# Minibinder against the zinc- or iron-chelating protein from Hyphomicrobiales

## The starting design and how it sat

The target was a zinc- or iron-chelating protein from Hyphomicrobiales, possibly one domain of it.

Target sequence: MSLSGLQTSAQARTCGPCTLCCKVMGIAALDKPRGRWCPHCKPGKGCDAYEARPDECRTFSCLWLGEGFLGEEWRPDRSKLVLYTEHGGARLVVQTDPGAAGVWRREPWFSQIRAWAAAATAGRRQVLVVTGDSTTIVLPDREENLGRLRDGDQVIVHERHVNGAPAWDVEVVRA

The binder was a 68-residue minibinder.

Starting design: MKTFDELSPEEKEEVFNKVFELLKKKMGGKIEKLSPSELNDELNQILIFVLMMKGVKPSPPYYFKFLQ

Co-folded model of the target and the binder:
Amino acid sequence: MSLSGLQTSAQARTCGPCTLCCKVMGIAALDKPRGRWCPHCKPGKGCDAYEARPDECRTFSCLWLGEGFLGEEWRPDRSKLVLYTEHGGARLVVQTDPGAAGVWRREPWFSQIRAWAAAATAGRRQVLVVTGDSTTIVLPDREENLGRLRDGDQVIVHERHVNGAPAWDVEVVRA
Amino acid sequence: MKTFDELSPEEKEEVFNKVFELLKKKMGGKIEKLSPSELNDELNQILIFVLMMKGVKPSPPYYFKFLQ
């Protein structure tokens, strides 16, 4: 019998023309800040120093490349959003393109981000959106701008109940 | 938002299949080197992440038996 309806592990997703992570992600080894094109990137074509990539680039894989969670509308060159996780999945990060900072609030992305945030908050995990220097936490009932988060800062979500309905407060503990 | 317990048996099977797929992808042949506690931790972390991405409320961390 044919297995023609099954996907094999050999059908791995590739970046194709997408190079957006070369813009929005920082590369400490190259002193490349977030939000600026890497000097080795030909936008839409790829990295011209691919075999000599720093370890940061070798180990980074955006969530869209991962199998099964994100449709084609999430390919970063289309969405202007690079998704990845931190702390073993405790934090889903939505890294925006500075030139398209508002796209995460548009459909179809915003409804999905809110759904992820509702499930994450219920599981004591976080969904954060990073635009320029600023970080916004997405909560089931609102989005809250936390300003600049620095290394070592902690984001703590407290659940309480108001008139029988859940409510959430956010505390940033500075390092 | 559905809880994990409210998923149909078919939906639960899909979730577990995805968890095992991701574990194999992450660990490959190194799965056999994990202690039972390490394996349980990996499975539960992946499970909670899969549920989050599917918009399902996670439950307490006893989805998988502790491996000896």

Every structure and every outcome on this page was computed from predicted interfaces; nothing was measured in the laboratory.

In the starting model, the binder used its first and third helices plus the loops at and after their ends. Two target features dominated the contact surface. One was Phe69, an exposed aromatic residue in a loop, with the acidic Glu67 close by. The other was an alanine-rich helix running from Ala115 to Gly123.

Binder Leu22, Phe49, Val50 and Met53 gathered around target Phe69, while Lys18 lay on the same ring and hydrogen-bonded to the backbone of Glu67. Binder Lys25 formed a salt bridge with Glu67. On the alanine-rich side, binder Met1, Met52, Lys57 and Pro58 covered the small side chains, and Ile48 lay against target Arg125. Met53 also made a backbone hydrogen bond to target Trp116.

Each design below was compared with the baseline, meaning the best design so far.

## M1F

Met1, in the loop at the binder's start, rested on target Ala118 and Ala119. The substitution exchanged its flexible side chain for an aromatic ring.

The design was a far poorer predicted binder, and the baseline kept Met1. The model gave no dependable placement for Phe1, so there were no new contacts to read. A rigid ring may have suited this shallow alanine surface less well than methionine did.

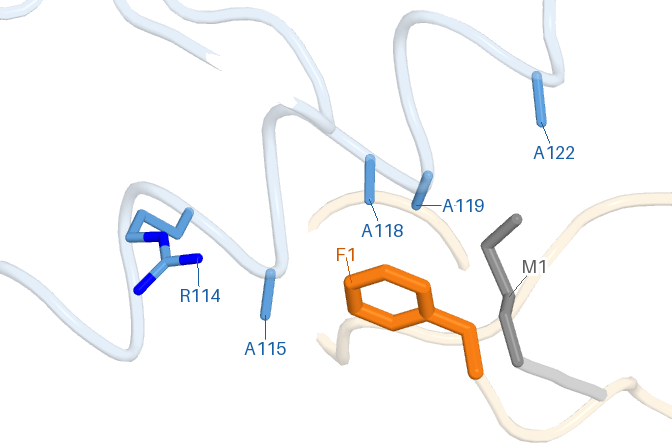
Close-up of M1F, with the old side chain in gray, the new one in orange and target residues including Ala115, Ala118 and Ala119 in blue. Only one of the repeated predictions is pictured each time, with dashes for its possible hydrogen bonds; the text follows the consensus of the predictions, so the two can differ.

## G55A

Gly55, in the loop after the third helix, came only marginally near target Ala119. The substitution added a single methyl group.

This was a better predicted binder than the starting design, and Ala55 was carried forward. The new methyl sat against target Ala115, while binder Met52 gave up its contact with Ala119. A small apolar group probably filled space that glycine had left empty.

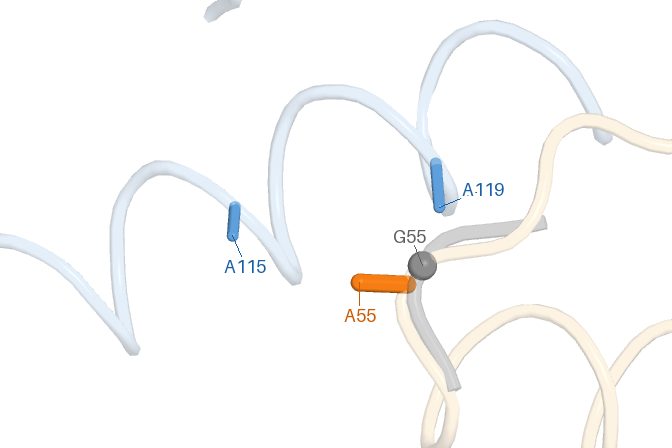
Close-up of G55A beside target Ala115 and Ala119.

## A55M

The same position was changed again, now from the new alanine, which touched target Ala115, to the much longer methionine.

The prediction fell far below the baseline, so Ala55 stayed. No reliable pose emerged for Met55. Since alanine had fitted here, the likely problem was size rather than polarity.

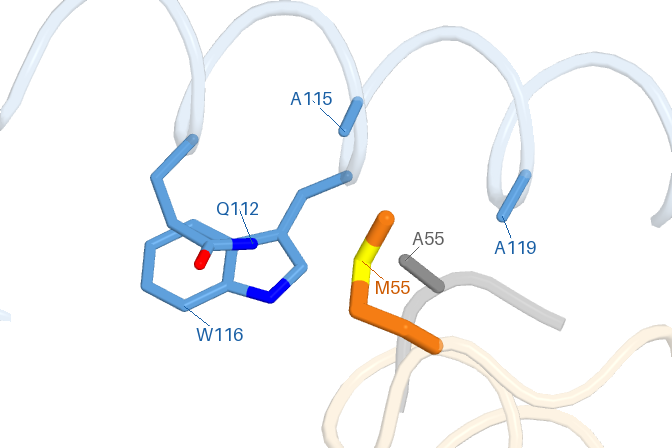
Close-up of A55M near target Gln112, Ala115, Trp116 and Ala119.

## M1F and K18I

Phe1 was tried again, this time with a second substitution in the first helix. In the baseline, Met1 covered target Ala118 and Ala119, and Lys18 lay along target Phe69.

The pair made a far poorer predicted binder and was dropped. Neither new side chain was placed with confidence. Replacing Lys18 removed a positive charge near the acidic Glu67, which may have hurt, but the design could not separate that from the effect of Phe1.

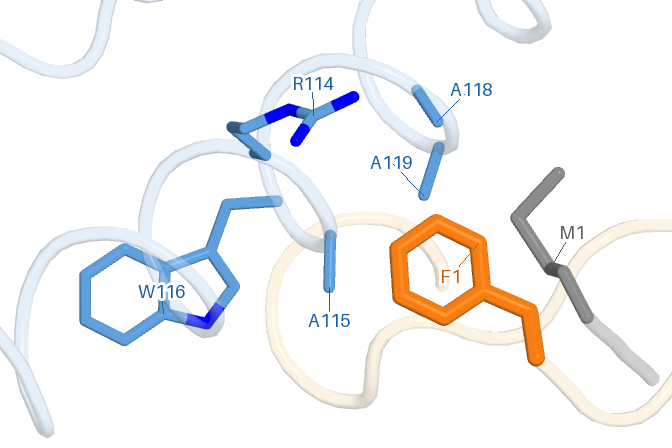
Close-up of M1F, with the variant laid onto the earlier design's pose, near target Ala115, Trp116, Ala118 and Ala119.

## M52Y and A55F

Both substitutions brought aromatic rings to the end of the third helix and the loop that follows. Met52 had touched target Ala120 and Arg125, and Ala55 had touched Ala115.

As a predicted binder, this design was much poorer than the baseline, which remained unchanged. Neither ring had a trustworthy position. Two bulky groups may have been too much for a surface of small side chains, though their separate shares are unknown.

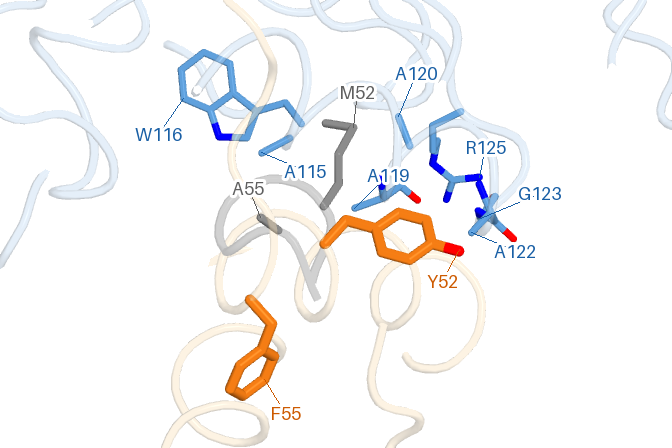
Close-up of M52Y and A55F, with the variant laid onto the earlier design's pose, near target Ala115, Ala119, Ala120 and Arg125.

## K18R and K26D

Lys18 lay against target Phe69. Lys26, farther along the first helix, had no steady contact with the target. One substitution kept the positive charge; the other reversed it.

The result was a far poorer predicted binder, and both lysines were retained. Arg18 did form a salt bridge with target Glu67 and a hydrogen bond to the backbone of Gly66, but it no longer lay on Phe69, and binder Phe49 also lost that ring. The new polar contacts perhaps did not repay the lost apolar ones. Asp26 touched nothing steadily, and its part in the result is unresolved.

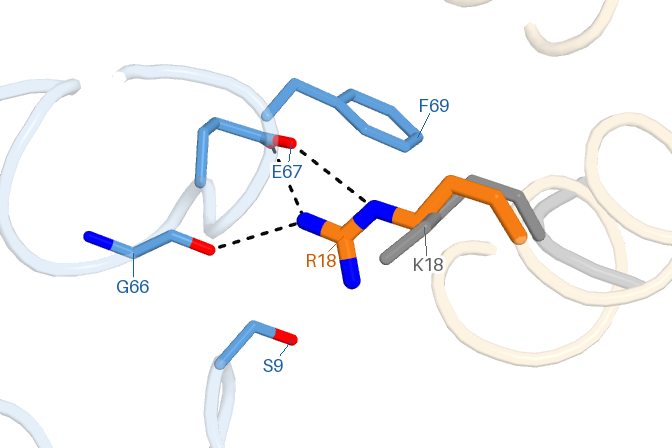
Close-up of K18R near target Gly66, Glu67 and Phe69.

## L51R

Leu51, in the third helix, made only a fleeting contact with target Ala119. The substitution put a long, charged side chain in its place.

The design ranked as a far poorer predicted binder, and Leu51 stayed. Arg51 had no confident placement. A likely reason is that a charged group found little to pair with beside the alanine-rich helix.

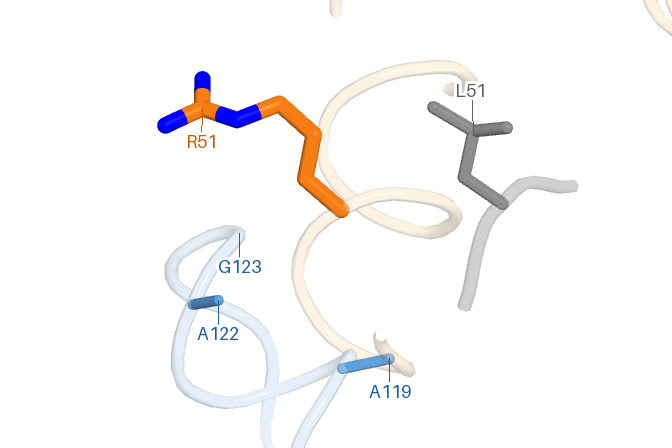
Close-up of L51R, with the variant laid onto the earlier design's pose, near target Ala119, Ala122 and Gly123.

## M1F and I48L

Phe1 returned, now paired with a change of shape in the third helix. Met1 covered target Ala118 and Ala119; Ile48 lay against target Arg125.

Together they gave a better predicted binder, and both were carried forward. Phe1 now rested on target Ala115 and Ala118, Leu48 kept the contact with Arg125, and binder Met52 gained target Leu92. Leucine's different shape may have let the neighboring side chains settle, but Leu48 was not tested alone, so the gain belongs to the pair.

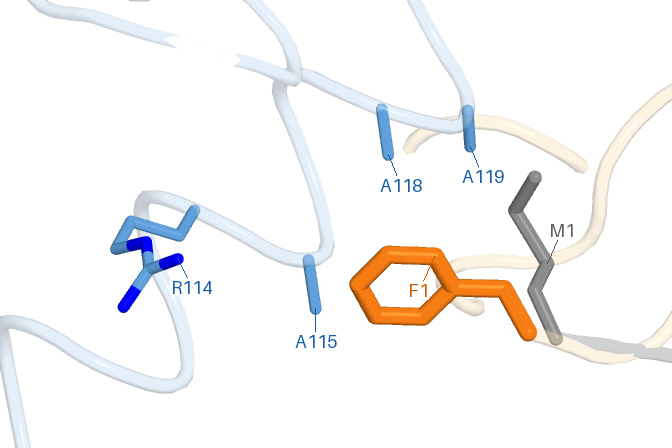
Close-up of M1F near target Arg114, Ala115, Ala118 and Ala119.

## A55L and K57A

Ala55 touched target Ala115, and Lys57, two residues on in the same loop, lay over target Ala122. One substitution enlarged its side chain and the other cut its side chain short.

This design was a far poorer predicted binder, leaving the baseline as it was. Neither residue was placed reliably. Leu55 may have been too large for its site, and Ala57 too short to cover Ala122, but the pair did not show which mattered more.

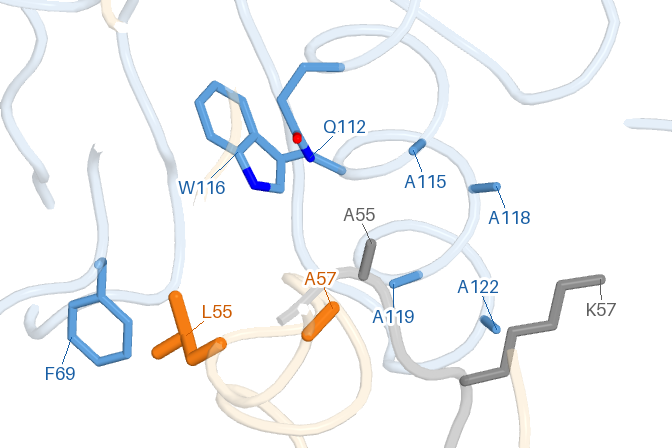
Close-up of A55L and K57A, with the variant laid onto the earlier design's pose, near target Ala115, Ala118, Ala119 and Ala122.

## V50W

Val50, in the third helix, was one of several binder residues touching target Phe69. The substitution replaced it with the largest aromatic side chain.

The design was a poorer predicted binder, and Val50 was kept. Trp50 still met Phe69, but Lys18 lost both that ring and its hydrogen bond to the Glu67 backbone, and Leu22 lost Phe69 too. The bulk of tryptophan probably displaced its neighbors.

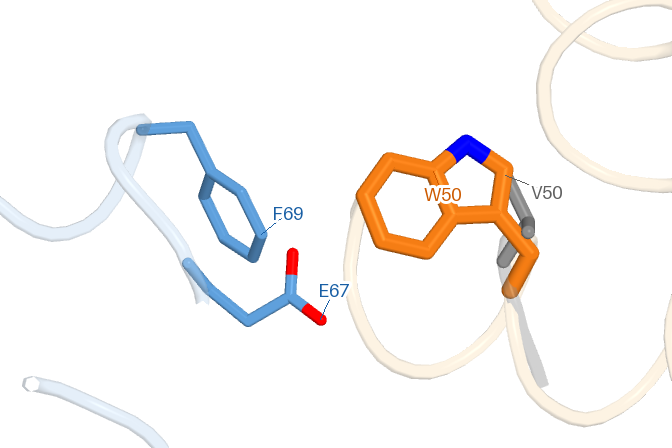
Close-up of V50W near target Glu67 and Phe69.

## L48W and P58I

Leu48 lay against target Arg125, and Pro58, in the loop after the third helix, covered target Ala122 and Gly123. Both substitutions changed the shape of an apolar side chain.

The baseline held, because the pair was a far poorer predicted binder. Trp48 still touched Arg125, but Ile58 only grazed Ala122 and Gly123, and Met52 lost Leu92. Poorer packing is a plausible reason, though it cannot be assigned to either substitution.

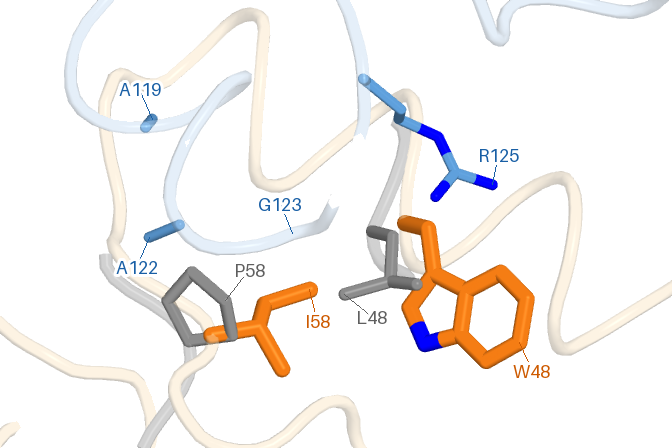
Close-up of P58I and L48W near target Ala119, Ala122, Gly123 and Arg125.

## I46L and Y62I

Ile46, in the third helix, had no steady target contact. Tyr62, in the loop near the binder's end, made slight contact with target Gly123 and Arg124.

The design was about as good a predicted binder as the baseline, which was not replaced. Leu46 and Ile62 both lacked steady contacts. With so little contact at stake, a small effect was unsurprising.

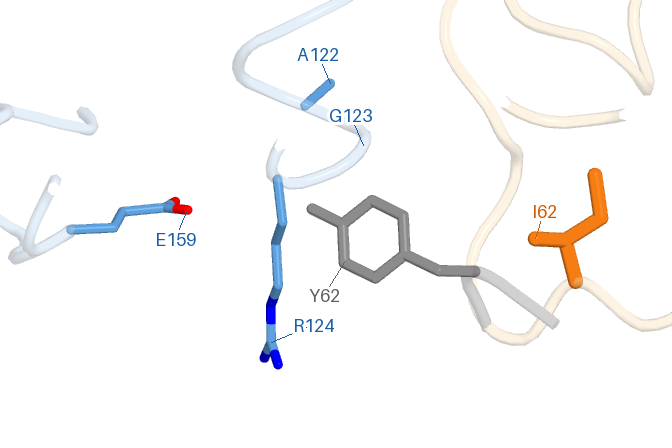
Close-up of Y62I near target Ala122, Gly123, Arg124 and Glu159.

## K26I

Lys26 had no steady target contact. The substitution replaced its charge with an apolar, branched side chain.

It was nevertheless a far poorer predicted binder, and Lys26 stayed. Ile26 also touched nothing steadily, yet the whole pose shifted: Lys18 lost its hydrogen bond to the Glu67 backbone, and Leu22 came away from Phe69. The contacts show the damage but not why position 26 caused it.

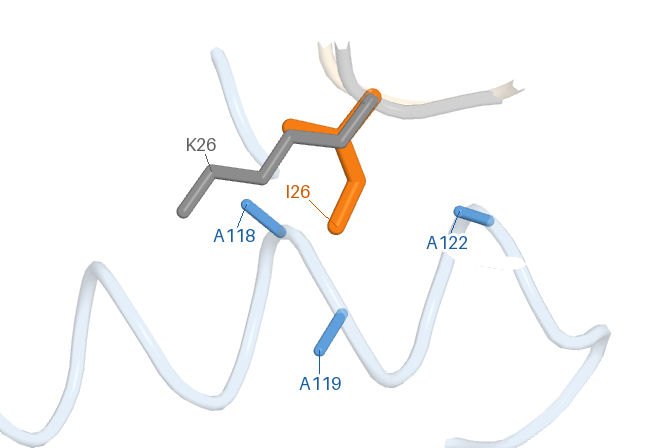
Close-up of K26I, with the old binder laid onto the new pose, near target Ala118, Ala119 and Ala122.

## K57I and Y62F

Lys57 lay over target Ala122, and Tyr62 brushed Gly123 and Arg124. The substitutions removed a charge from one and a hydroxyl from the other.

The pair was a poorer predicted binder and was not adopted. Ile57 made only slight contact with Ala118, Ala119 and Ala122, and Phe62 had no steady contact. Lys18 exchanged its backbone hydrogen bond for a salt bridge with Glu67, while Leu22 and Phe49 both lost Phe69. Isoleucine is shorter than lysine, which may explain the weaker cover at position 57.

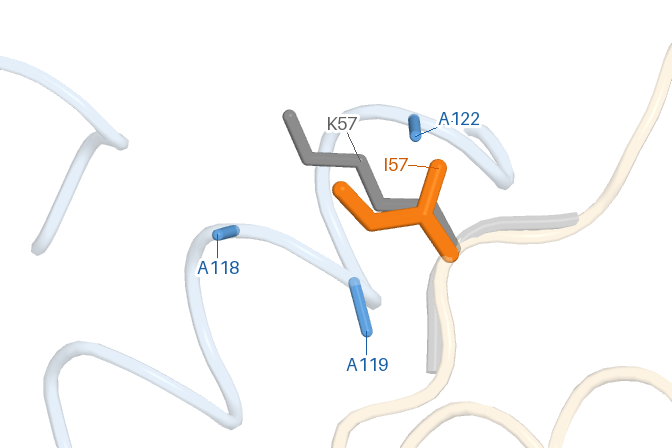
Close-up of K57I near target Ala118, Ala119 and Ala122.

## F1M and K54Y

Phe1 rested on target Ala115 and Ala118, and Lys54, near the end of the third helix, had no steady contact. The substitutions restored the original Met1 and placed an aromatic residue at 54.

The design was a better predicted binder, so Met1 and Tyr54 joined the baseline. Met1 covered Ala115, Ala118 and Ala119. Tyr54 reached target Leu3, Ser4 and Phe69, while binder Glu11 and Glu14 also met Leu3, Glu14 with a hydrogen bond to its backbone. Tyrosine's ring probably suited this mixed apolar and polar patch, but the two substitutions were not separated.

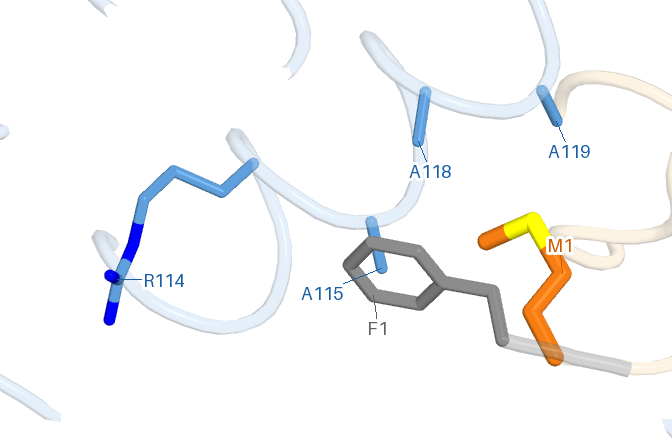
Close-up of F1M near target Arg114, Ala115, Ala118 and Ala119.

## E14M and L22F

Glu14, in the first helix, hydrogen-bonded to target Ser2 and to the Leu3 backbone, and also lay against both residues. Leu22 touched target Phe69.

This pair was a far poorer predicted binder, and neither substitution was kept. Met14 retained only Leu3, and Phe22 met Glu67 instead of Phe69. Lys18 lost its hydrogen bond and Phe49 lost Phe69, despite new contacts from Val15 to Leu3 and Tyr54 to Leu6. Methionine could not replace glutamate's hydrogen bonds, a likely part of the loss.

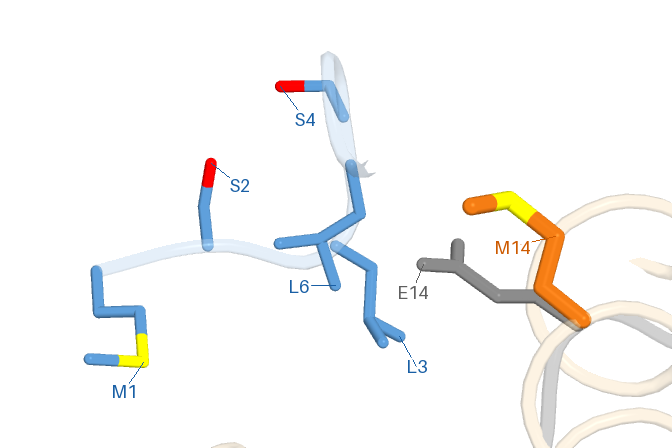
Close-up of E14M near target Ser2, Leu3, Ser4 and Leu6.

## K18E and L22F

Lys18 hydrogen-bonded to the Glu67 backbone and lay on Phe69, which Leu22 also touched. One substitution reversed a charge; the other introduced an aromatic ring.

The design was a much poorer predicted binder than the baseline, which stood. Glu18 sat close to the like-charged Glu67, Phe22 again met Glu67 rather than Phe69, and Phe49 moved from Phe69 to Leu63. Charge repulsion was a likely contributor, alongside any effect of Phe22.

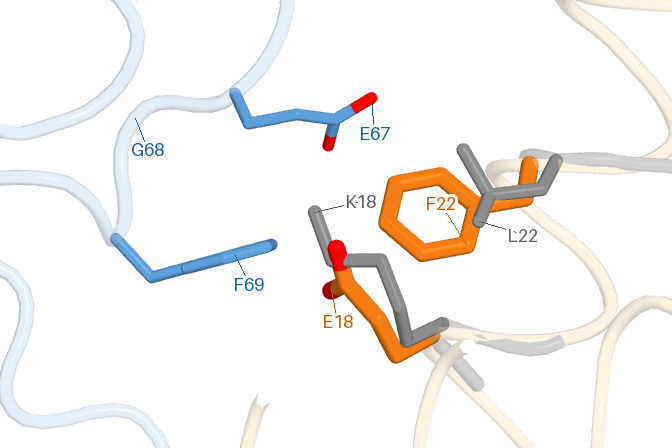
Close-up of K18E and L22F near target Glu67, Gly68 and Phe69.

## The best design

The best design was the one from F1M and K54Y. It differed from the start by I48L, K54Y and G55A, and was a far better predicted binder.

Final design: MKTFDELSPEEKEEVFNKVFELLKKKMGGKIEKLSPSELNDELNQILLFVLMMYAVKPSPPYYFKFLQ

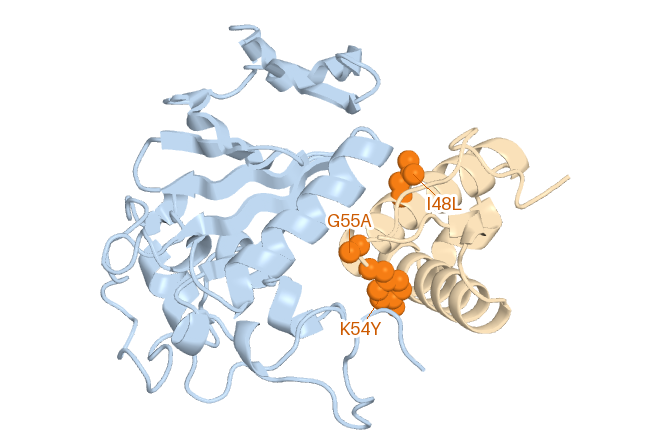
The whole final complex, with the target in pale blue, the binder in pale orange and the side chains that differ from the start as orange spheres.

## What this target wants from a binder

The predictions favored a compact apolar cluster around target Phe69, built from Leu22, Phe49, Val50 and Met53. Tryptophan at 50 disturbed it. Phenylalanine at 22 lost the Phe69 contact both times, though always with another substitution present.

Beside that cluster, the predictions favored lysine at 18. Isoleucine, arginine and glutamate all appeared in far poorer designs, each with a partner, so the preference is consistent but not isolated. Lysine at 26 was favored over isoleucine even without a contact of its own.

Against the alanine-rich helix, small or flexible apolar groups were favored. Position 55 was the clearest case: alanine improved on glycine, methionine alone was far worse, and leucine and phenylalanine fared badly in pairs. Leucine suited 51 better than arginine. Methionine at 1 was the safer choice, although phenylalanine was tolerated alongside I48L. Lys57 and Pro58 are best left alone, with the caution that they were changed only in pairs.

At the edges, leucine at 48 against Arg125, tyrosine at 54 against Leu3, Ser4 and Phe69, and glutamate at 14 bonding to Ser2 and Leu3 all belonged to the best prediction, though none was tested alone. What the predictions disfavored most was excess bulk over the alanines, and losing the lysine beside Glu67.